# Remodelling a Nanobody Paratope on a Bacterial Antitoxin

His97 is the odd residue in this site: an aromatic side chain that can hydrogen bond, set on a helical face rich in isoleucine (Ile93, Ile95, Ile96). Around it lie the positive charges of Arg70 and Lys77, the polar Asn67 and Gln89, and, further out, Trp91 and the acidic Glu86. The target is a bacterial antitoxin, and the binder is a nanobody, numbered here sequentially along its chain. Every structure and every binding outcome below is computed; none has been measured at the bench.

Target sequence: MDRSEKKLLFDISTAIENIENYIGPQKVFEEYDSNAMLQDAVERNIEIIGEAVNRLLGINPDIKITNSRRIVDARNKIIHGYDTIENSQIWGIIIIHLPVLKAEVDHLLAK

Starting design: DVQLVESGGGLVQPGGSLRLSCAASESISSSDIMAWYRQGPGEQRELVAVIIRGDITYYADSVKGRFTISRDNAKNMVYLLMSNLRPEDTAVYYCNRLMDEPWGQGTQVTVSS

Predicted complex (target, then binder):
């Protein structure tokens, strides 16, 4: 694995850890939904993740990352400021997509 | 974008059961993240249940142990089996692929004696 891929994978893992730390171990949607600063911090890290995944796909199109296009799409929607993105949709990324992605990224980094 | 049509809602007494169905207009990948949401009167839409690959699931705390999400990829269907229904489960229920826009019309579930 080249240096550029390793850097991108590490950035993804770090950004997921940031989100996990911000949300806390109880993972309470109401706390997320009522806190605009927390929402901004999470969205910023999803942007980082989506950009890193997008660049990673450019370097290695065959990389084994589940739903890679969906996380890139999420980043694009956040950047463009679409009013149709609801907190409940971001929450689905946080609680199911990001744990799967973290496991995949950490596995790739261990090689 | 995949078109998703919800059905199976209705009026049911507390403690009752319903199965909601979500029909996709075209094939959905087994790796697609599919979800059920609900919205009560004057409330924000909330995530109820999520499924990926038919085996990785999430449930909101308010429905855990009572609701079951499942999917049948051969039929392009996603289901929500709701058991032990409570008045607070009254809402319009929506099915969607995670992060997709637009929402369908949803299906109304009313839990009332």
């Amino acid at each position: 694995m080249d240096r550029s891929e390793k850097k991108l994978l590490f950035d993804i893992s770090t950004a997921i850890e940031n989100i996990e730390n911000y949300i806390g171990p109880q993972k309470v949607f109401e706390e997320y939904d009522s806190n605009a600063m927390l929402q901004d911090a999470v969205e910023r890290n999803i942007e980082i993740i989506g950009e890193a995944v997008n660049r990673l796909l450019g370097i290695n199109p065959d990389i084994k990352i589940t739903n890679s296009r969906r996380i890139v799409d999420a980043r694009n929607k956040i950047i463009h400021g679409y009013d149709t993105i609801e907190n409940s949709q971001i929450w689905g990324i946080i609680i199911i997509h990001l744990p799967v992605l973290k496991a995949e990224v950490d596995h790739l980094l261990a090689k | 974008d995949v078109q998703l049509v919800e059905s199976g809602g209705g009026l049911v007494q507390p403690g009752g059961s319903l199965r909601l169905s979500c029909a996709a207009s075209e094939s959905i990948s087994s790796s697609d993240i599919m979800a059920w949401y609900r919205q009560g009167p004057g409330e924000q839409r909330e995530l109820v249940a999520v499924i990926i690959r038919g085996d990785i699931t999430y449930y909101a705390d308010s429905v855990k142990g009572r609701f079951t999400i499942s999917r049948d990829n051969a039929k392009n269907m996603v289901y929500l089996l709701m058991s032990n229904l409570r008045p607070e489960d009254t809402a319009v229920y929506y099915c969607n692929r995670l992060m997709d826009e637009p929402w369908g019309q949803g299906t109304q579930v009313t839990v009332s004696s």

In the starting design, Ile33 in CDR1 packs on the target's Asn67, Ile96 and His97. Val50, Ile52 and Ile56 in CDR2 also meet Ile96, while Tyr58 reaches Ile95 and Trp91. In CDR3, Leu98 and Met99 cover the helix near Ile93, and Asp100 forms a salt bridge with Arg70. The framework residue Arg45 pairs with Glu86. This is the first current lead.

## M99Y

The first design replaces Met99, in the middle of CDR3. Met99 packs on the target's Ala74, Ile85, Gln89 and Ile93, and its backbone hydrogen bonds to Lys77. The replacement is predicted to destabilize the complex severely. The model finds no reliable placement for Tyr99, perhaps because the bulkier ring does not fit this setting. The starting design remains the current lead.

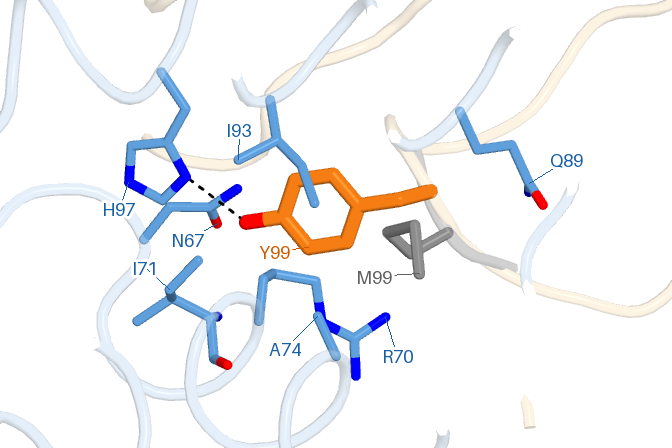
M99Y beside target residues Arg70, Ala74, Gln89, Ile93 and His97, with the old side chain in gray, the new one in orange and the target in blue. Throughout, dashed lines are the polar contacts of just the one model drawn; the text goes by what most predictions agree on, which may be fewer bonds.

## I33Y, M99Y and E101S

This design again carries M99Y, now with I33Y in CDR1 and E101S in CDR3. Ile33 packs on Asn67, Ile96 and His97; Glu101 packs on Lys77. Predicted affinity increases greatly, and all three replacements enter the current lead. Tyr33 keeps its predecessor's contacts, Ser101 only grazes Lys77, and Tyr99 now packs on Arg70, Ala74, Gln89 and Ile93 while hydrogen bonding to His97. That polar contact from an aromatic side chain may contribute, but the three effects cannot be separated. M99Y evidently depends on at least one of its companions.

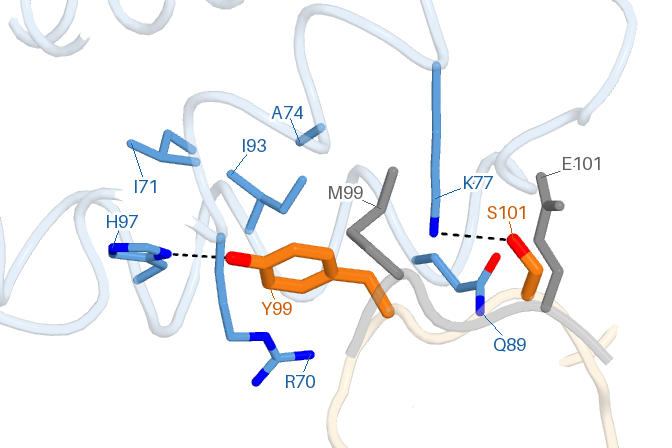
M99Y and E101S near target residues Arg70, Ala74, Lys77, Gln89, Ile93 and His97.

## Y99T

Tyr99 packs on Arg70, Ala74, Gln89 and Ile93, and hydrogen bonds to His97. Here threonine replaces it. The design ranks far worse, and the current lead stands. Thr99 keeps the backbone hydrogen bond to Lys77 and touches Ala74 and Ile93, but loses the other contacts. Its small side chain probably cannot replace the broad aromatic surface.

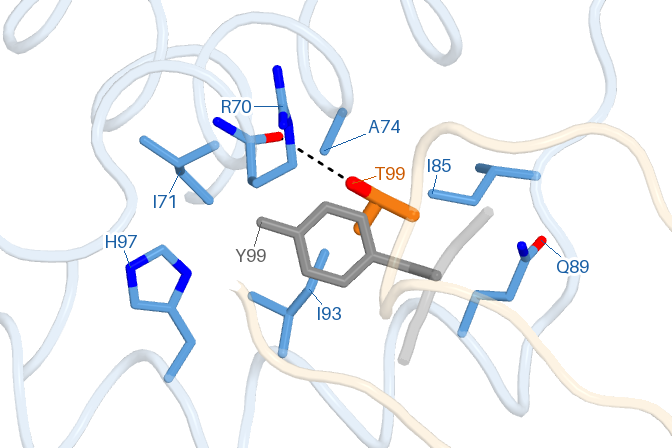
Y99T near target residues Arg70, Ala74, Gln89, Ile93 and His97.

## Y58M

Tyr58, in CDR2, packs on the target's Ile95 and Ile96. With methionine in its place, the modelled interaction gets much weaker, so the replacement is dropped. Met58 still meets Ile96 but no longer Ile95. The loss of the aromatic ring is a likely reason, since methionine is hydrophobic too.

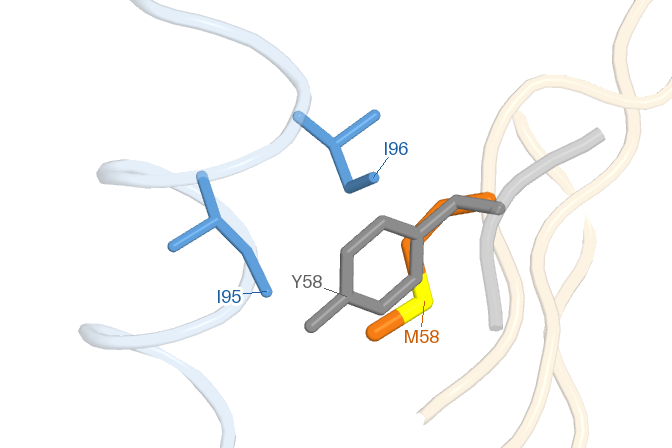
Y58M near target residues Ile95 and Ile96.

## D32N, Y58F and L98M

Three positions change together. Asp32 in CDR1 hydrogen bonds to and packs on Asn67, Tyr58 covers Ile95 and Ile96, and Leu98 in CDR3 packs on Gly92 and Ile96. The combination is predicted to destabilize the complex strongly, and the current lead is unchanged. No dependable pose emerges for the new side chains. D32N removes a negative charge and Y58F a hydroxyl, but the design cannot show which replacement does the harm.

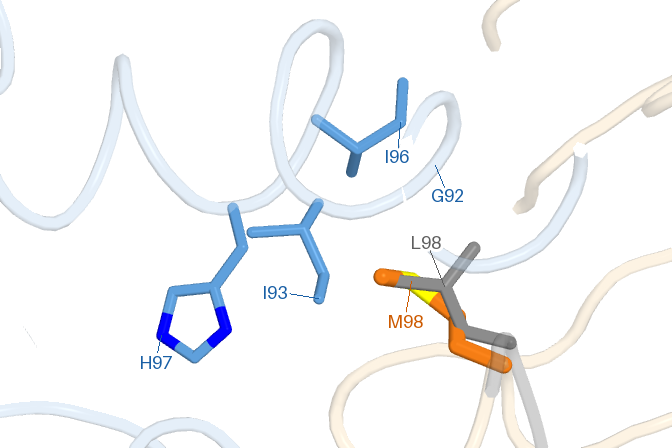
L98M near target residues Gly92, Ile93, Ile96 and His97.

## M34W

Met34 lies in CDR1 but has no steady contact with the target. Replacing it with tryptophan gives a design that ranks better, and M34W joins the current lead. Trp34 does not touch the target either. Around it, Ser31 gains a hydrogen bond to Arg70 and the backbone of Tyr99 one to Gln89, while Tyr33 gives up Asn67. Any benefit is therefore indirect; the larger aromatic side chain may help support the loops from within the binder.

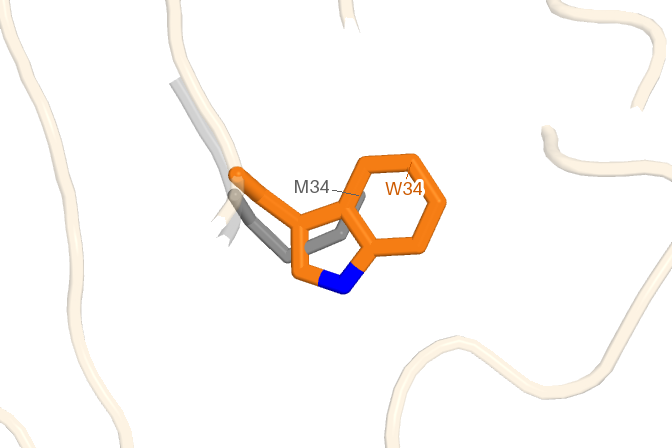
M34W, with no target residue close enough to be drawn.

## Y33W, R97K and Y99I

In the current lead, Tyr33 packs on Ile96 and His97. The backbone of Arg97 hydrogen bonds to Arg70, despite the like charges, and Tyr99 packs on Arg70, Ala74, Gln89, Ile93 and His97, with a hydrogen bond to His97. All three are replaced. Predicted affinity decreases sharply, and none is kept. Trp33 holds its predecessor's contacts, Lys97 makes no steady one, and Ile99 is left with Ala74, Ile85 and Gln89. Isoleucine cannot hydrogen bond through its side chain, which may matter at His97, although the blame remains shared.

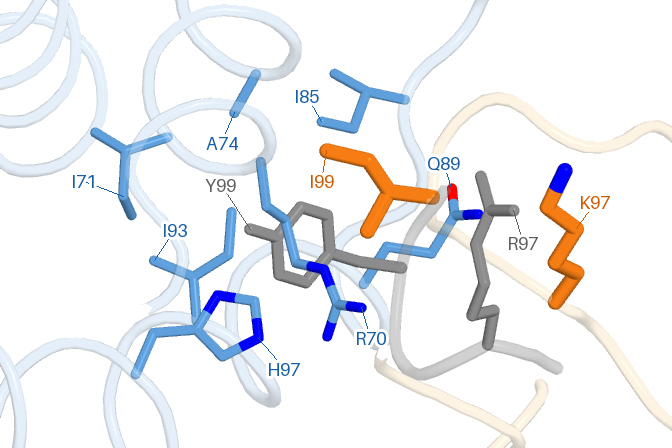
R97K and Y99I near target residues Arg70, Ala74, Ile85, Gln89, Ile93 and His97.

## Y33K, L98P and Y99D

This design puts lysine at Tyr33, proline at Leu98 and aspartate at Tyr99, three positions that together cover Ile96, His97, Gly92 and the Arg70 side of the site. The complex is predicted to be heavily destabilized, and the current lead holds. The new side chains have no trustworthy placement. Two charged groups replacing aromatic ones beside isoleucines are a plausible cause, but proline may be equally disruptive.

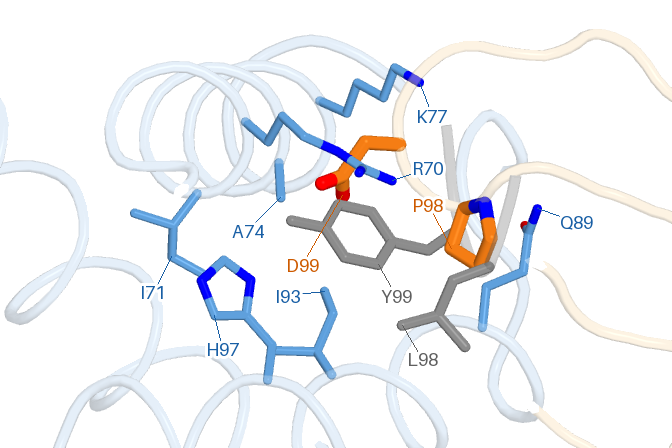
L98P and Y99D, laid onto the earlier design's pose, near target residues Arg70, Ala74, Gln89, Ile93 and His97.

## Y33I, Y58F and S101T

Tyr33 packs on Ile96 and His97, Tyr58 on Ile95 and Ile96, and Ser101 makes only slight contact with Gln89. After their joint replacement the design ranks far worse and is set aside. Its pose is too uncertain to supply contacts. Two tyrosine hydroxyls and one aromatic ring are gone, but their separate costs are unknown.

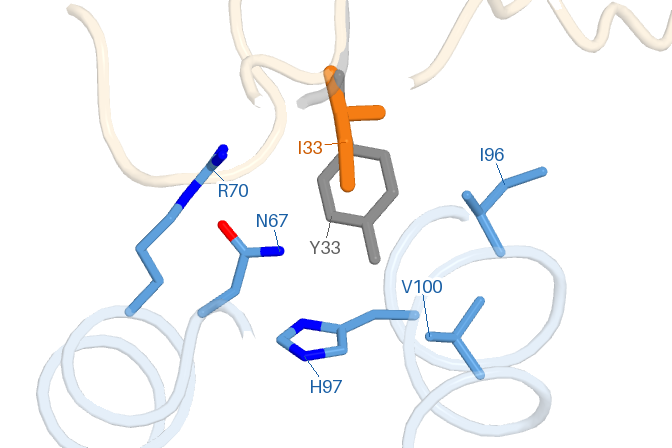
Y33I, laid onto the earlier design's pose, near target residues Asn67, Arg70, Ile96 and His97.

## Y33Q

Glutamine now replaces Tyr33 alone, against the same Ile96 and His97. The modelled interaction becomes much weaker, and Tyr33 stays. Gln33 has no clear pose. A polar side chain without a ring is probably a poor match for Ile96.

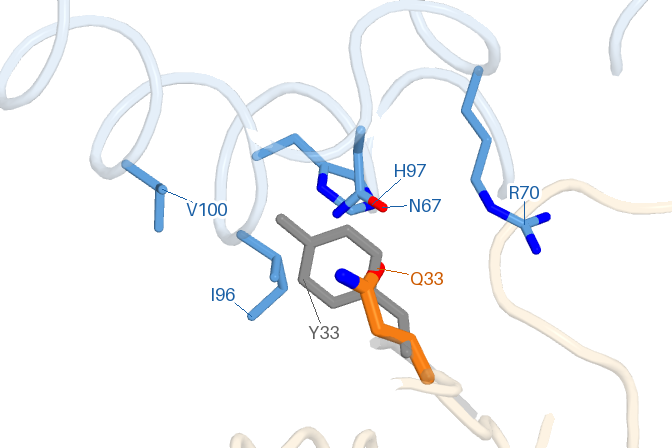
Y33Q near target residues Asn67, Arg70, Ile96 and His97.

## D32H, Y58M and Y99T

Asp32 bonds to Asn67, Tyr58 covers Ile95 and Ile96, and Tyr99 spans Arg70 to His97. Replacing all three is predicted to destabilize the complex strongly; the current lead continues. The model cannot place the new residues with confidence. Y58M and Y99T are each unfavorable singly in an earlier lead, so D32H cannot be judged from this result.

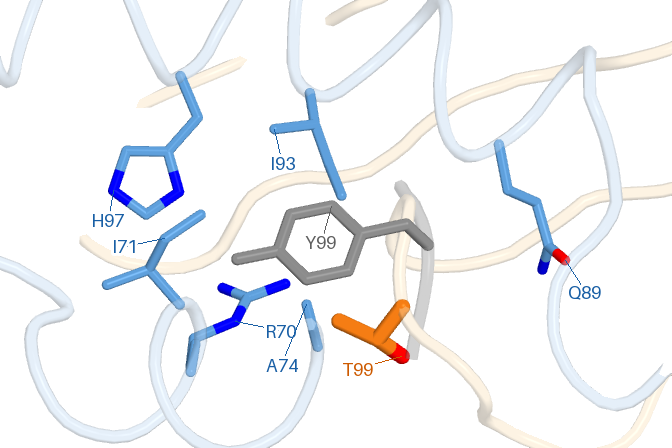
Y99T, laid onto the earlier design's pose, near target residues Arg70, Ala74, Gln89, Ile93 and His97.

## R53S, I56K and Y99F

In CDR2, Arg53 and Ile56 make no steady target contact; Tyr99 has its wide footprint and its hydrogen bond to His97. Changed together, they give a design that ranks worse, and the current lead is retained. Phe99 keeps Arg70, Ile93 and His97 but loses Ala74, Gln89 and its side-chain hydrogen bond. Asp32 moves from Asn67 to a salt bridge with Arg70. The missing hydroxyl may contribute, though three changes are mixed here.

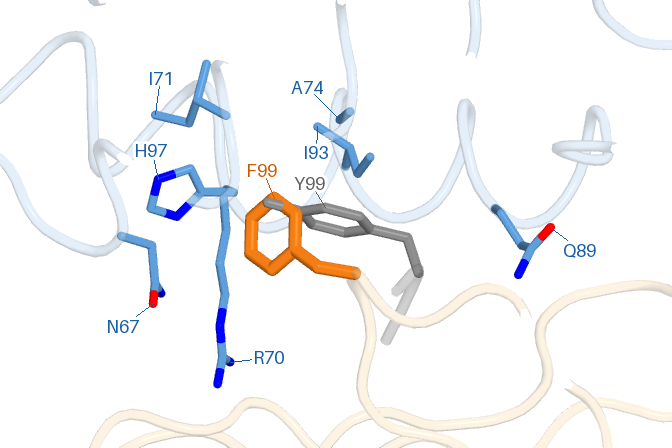
Y99F near target residues Asn67, Arg70, Ala74, Gln89, Ile93 and His97.

## Y33I

Isoleucine replaces Tyr33 alone, returning the starting residue to a changed surrounding. Predicted affinity decreases greatly, so tyrosine is kept. Ile33 still packs on Ile96 but loses His97, and Asp32 loses Asn67. Losing the aromatic surface is the simplest explanation.

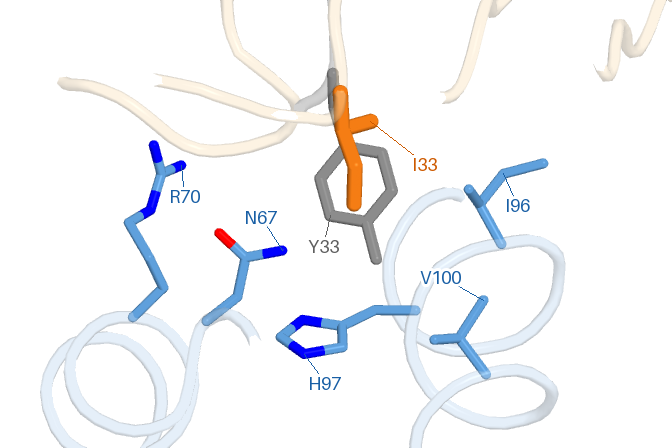
Y33I near target residues Asn67, Arg70, Ile96 and His97.

## Y33I, R53S and Y58F

Here Y33I comes with replacements at Arg53, which has no steady contact, and at Tyr58, which packs on Ile95 and Ile96. The design ranks far worse, leaving the current lead in place. Ile33 merely brushes Asn67, and Phe58 keeps only Ile96. Y33I is already costly alone, so the added effect of the others stays unclear.

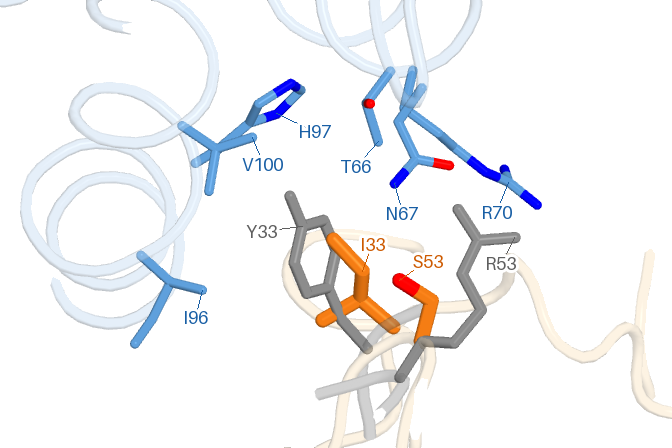
Y33I and R53S near target residues Asn67, Arg70, Ile96 and His97.

## D32Q

Asp32 hydrogen bonds to and packs on Asn67. Glutamine in its place is predicted to destabilize the complex strongly, and aspartate is retained. Gln32 loses Asn67 and has only a faint contact with Arg70. The loss of negative charge near that arginine is a likely factor.

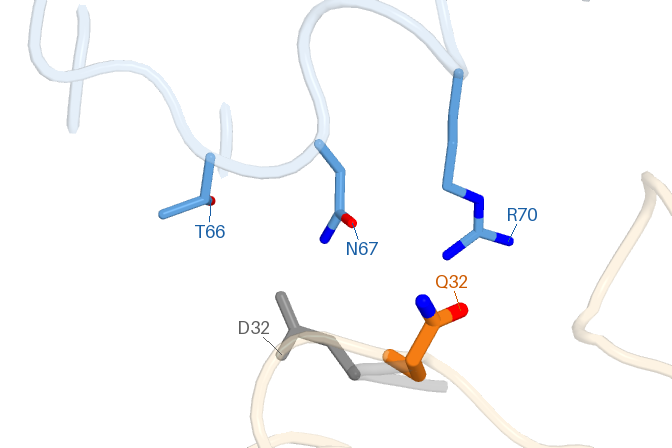
D32Q near target residues Thr66, Asn67 and Arg70.

## L98V

Leu98 packs on Gly92 and Ile96. Shortened to valine, it leaves a much weaker modelled interaction, and the replacement is rejected. Val98 has no steady target contact, and Asp32 also loses Asn67. The smaller side chain probably fills the space less well.

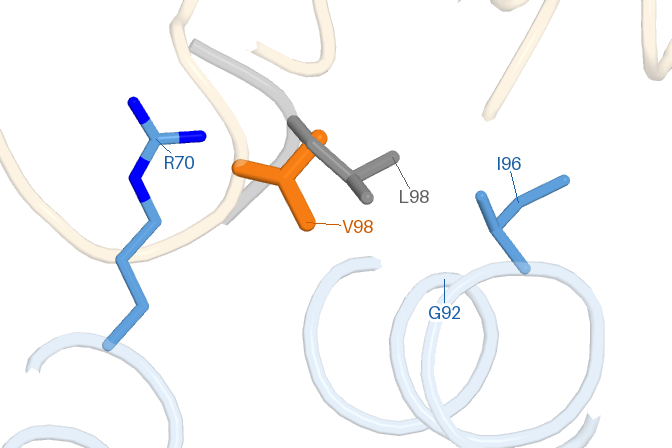
L98V near target residues Arg70, Gly92 and Ile96.

## R53N

Arg53, without a steady target contact, becomes asparagine. The design ranks worse, and arginine stays. Asn53 touches nothing steadily either. Tyr33 gains Asn67, while Asp32 stops packing there and the backbone of Tyr99 loses Gln89. These shifts do not clearly explain the result.

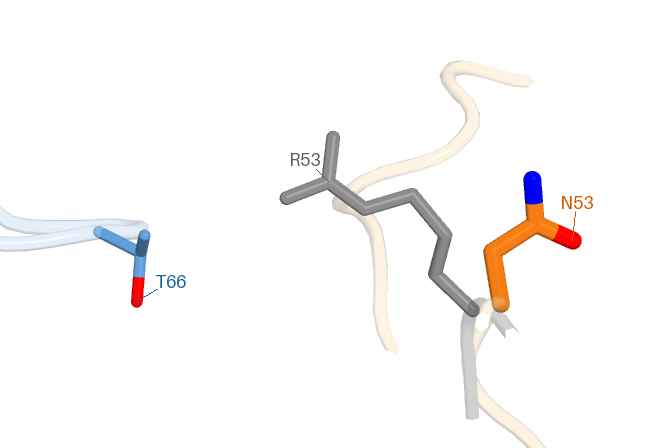
R53N near target residue Thr66.

## Y99F

Phenylalanine replaces Tyr99 alone, removing only the hydroxyl from a side chain that packs widely and hydrogen bonds to His97. Predicted affinity decreases greatly, and the current lead is kept. Phe99 packs on Asn67, Arg70, Ile93 and His97 but loses Ala74 and Gln89. Tyr33 now hydrogen bonds to His97, yet this does not compensate. The missing hydroxyl is the likely cause.

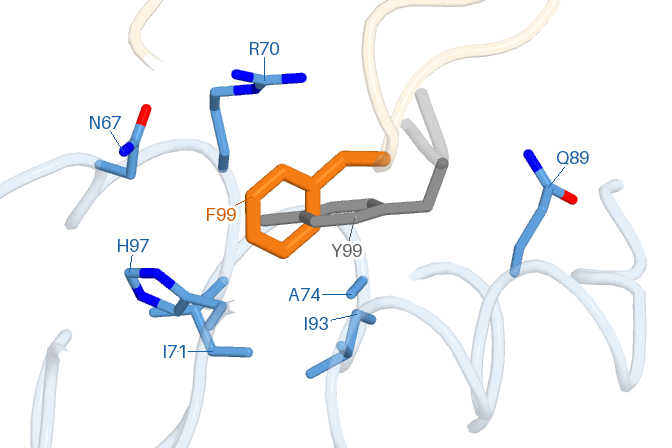
Y99F near target residues Asn67, Arg70, Ala74, Gln89, Ile93 and His97.

## The final design

The best design overall is the one carrying I33Y, M34W, M99Y and E101S. It ranks far better than the starting design, and its modelled interface is confident.

Final design: DVQLVESGGGLVQPGGSLRLSCAASESISSSDYWAWYRQGPGEQRELVAVIIRGDITYYADSVKGRFTISRDNAKNMVYLLMSNLRPEDTAVYYCNRLYDSPWGQGTQVTVSS

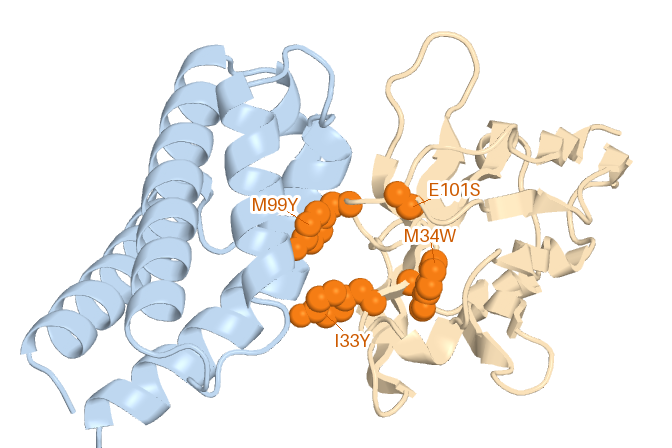
The whole final complex, with the target in pale blue, the binder in pale orange and the side chains that differ from the start as orange spheres.

## What this target wants from a binder

The predictions favor a tyrosine at position 99, where ring and hydroxyl together serve the helix and His97. Threonine and phenylalanine each fail alone; isoleucine and aspartate fail only in combinations. The tyrosine itself needs suitable surroundings, as its poor showing in the starting design indicates.

Position 33 favors tyrosine against Ile96 and His97. Isoleucine and glutamine are costly alone, while tryptophan and lysine remain unresolved. Position 58 also favors tyrosine, over methionine at least; phenylalanine is never tested singly. At 98, leucine suits Gly92 and Ile96 better than the smaller valine, with methionine and proline tried only in company.

Near Asn67 and Arg70, position 32 favors the acidic aspartate over neutral glutamine; asparagine and histidine are not isolated. Asp100 and Arg45 form salt bridges with Arg70 and Glu86 that are sensible to preserve, though neither is tested. Away from direct contact, Trp34 and Arg53 are favored for reasons the contacts leave open, and the share owed to Ser101 is unknown. The changes to avoid are those that shrink or strip the aromatic and hydrophobic side chains facing the isoleucine-rich helix, or remove the negative charge at position 32.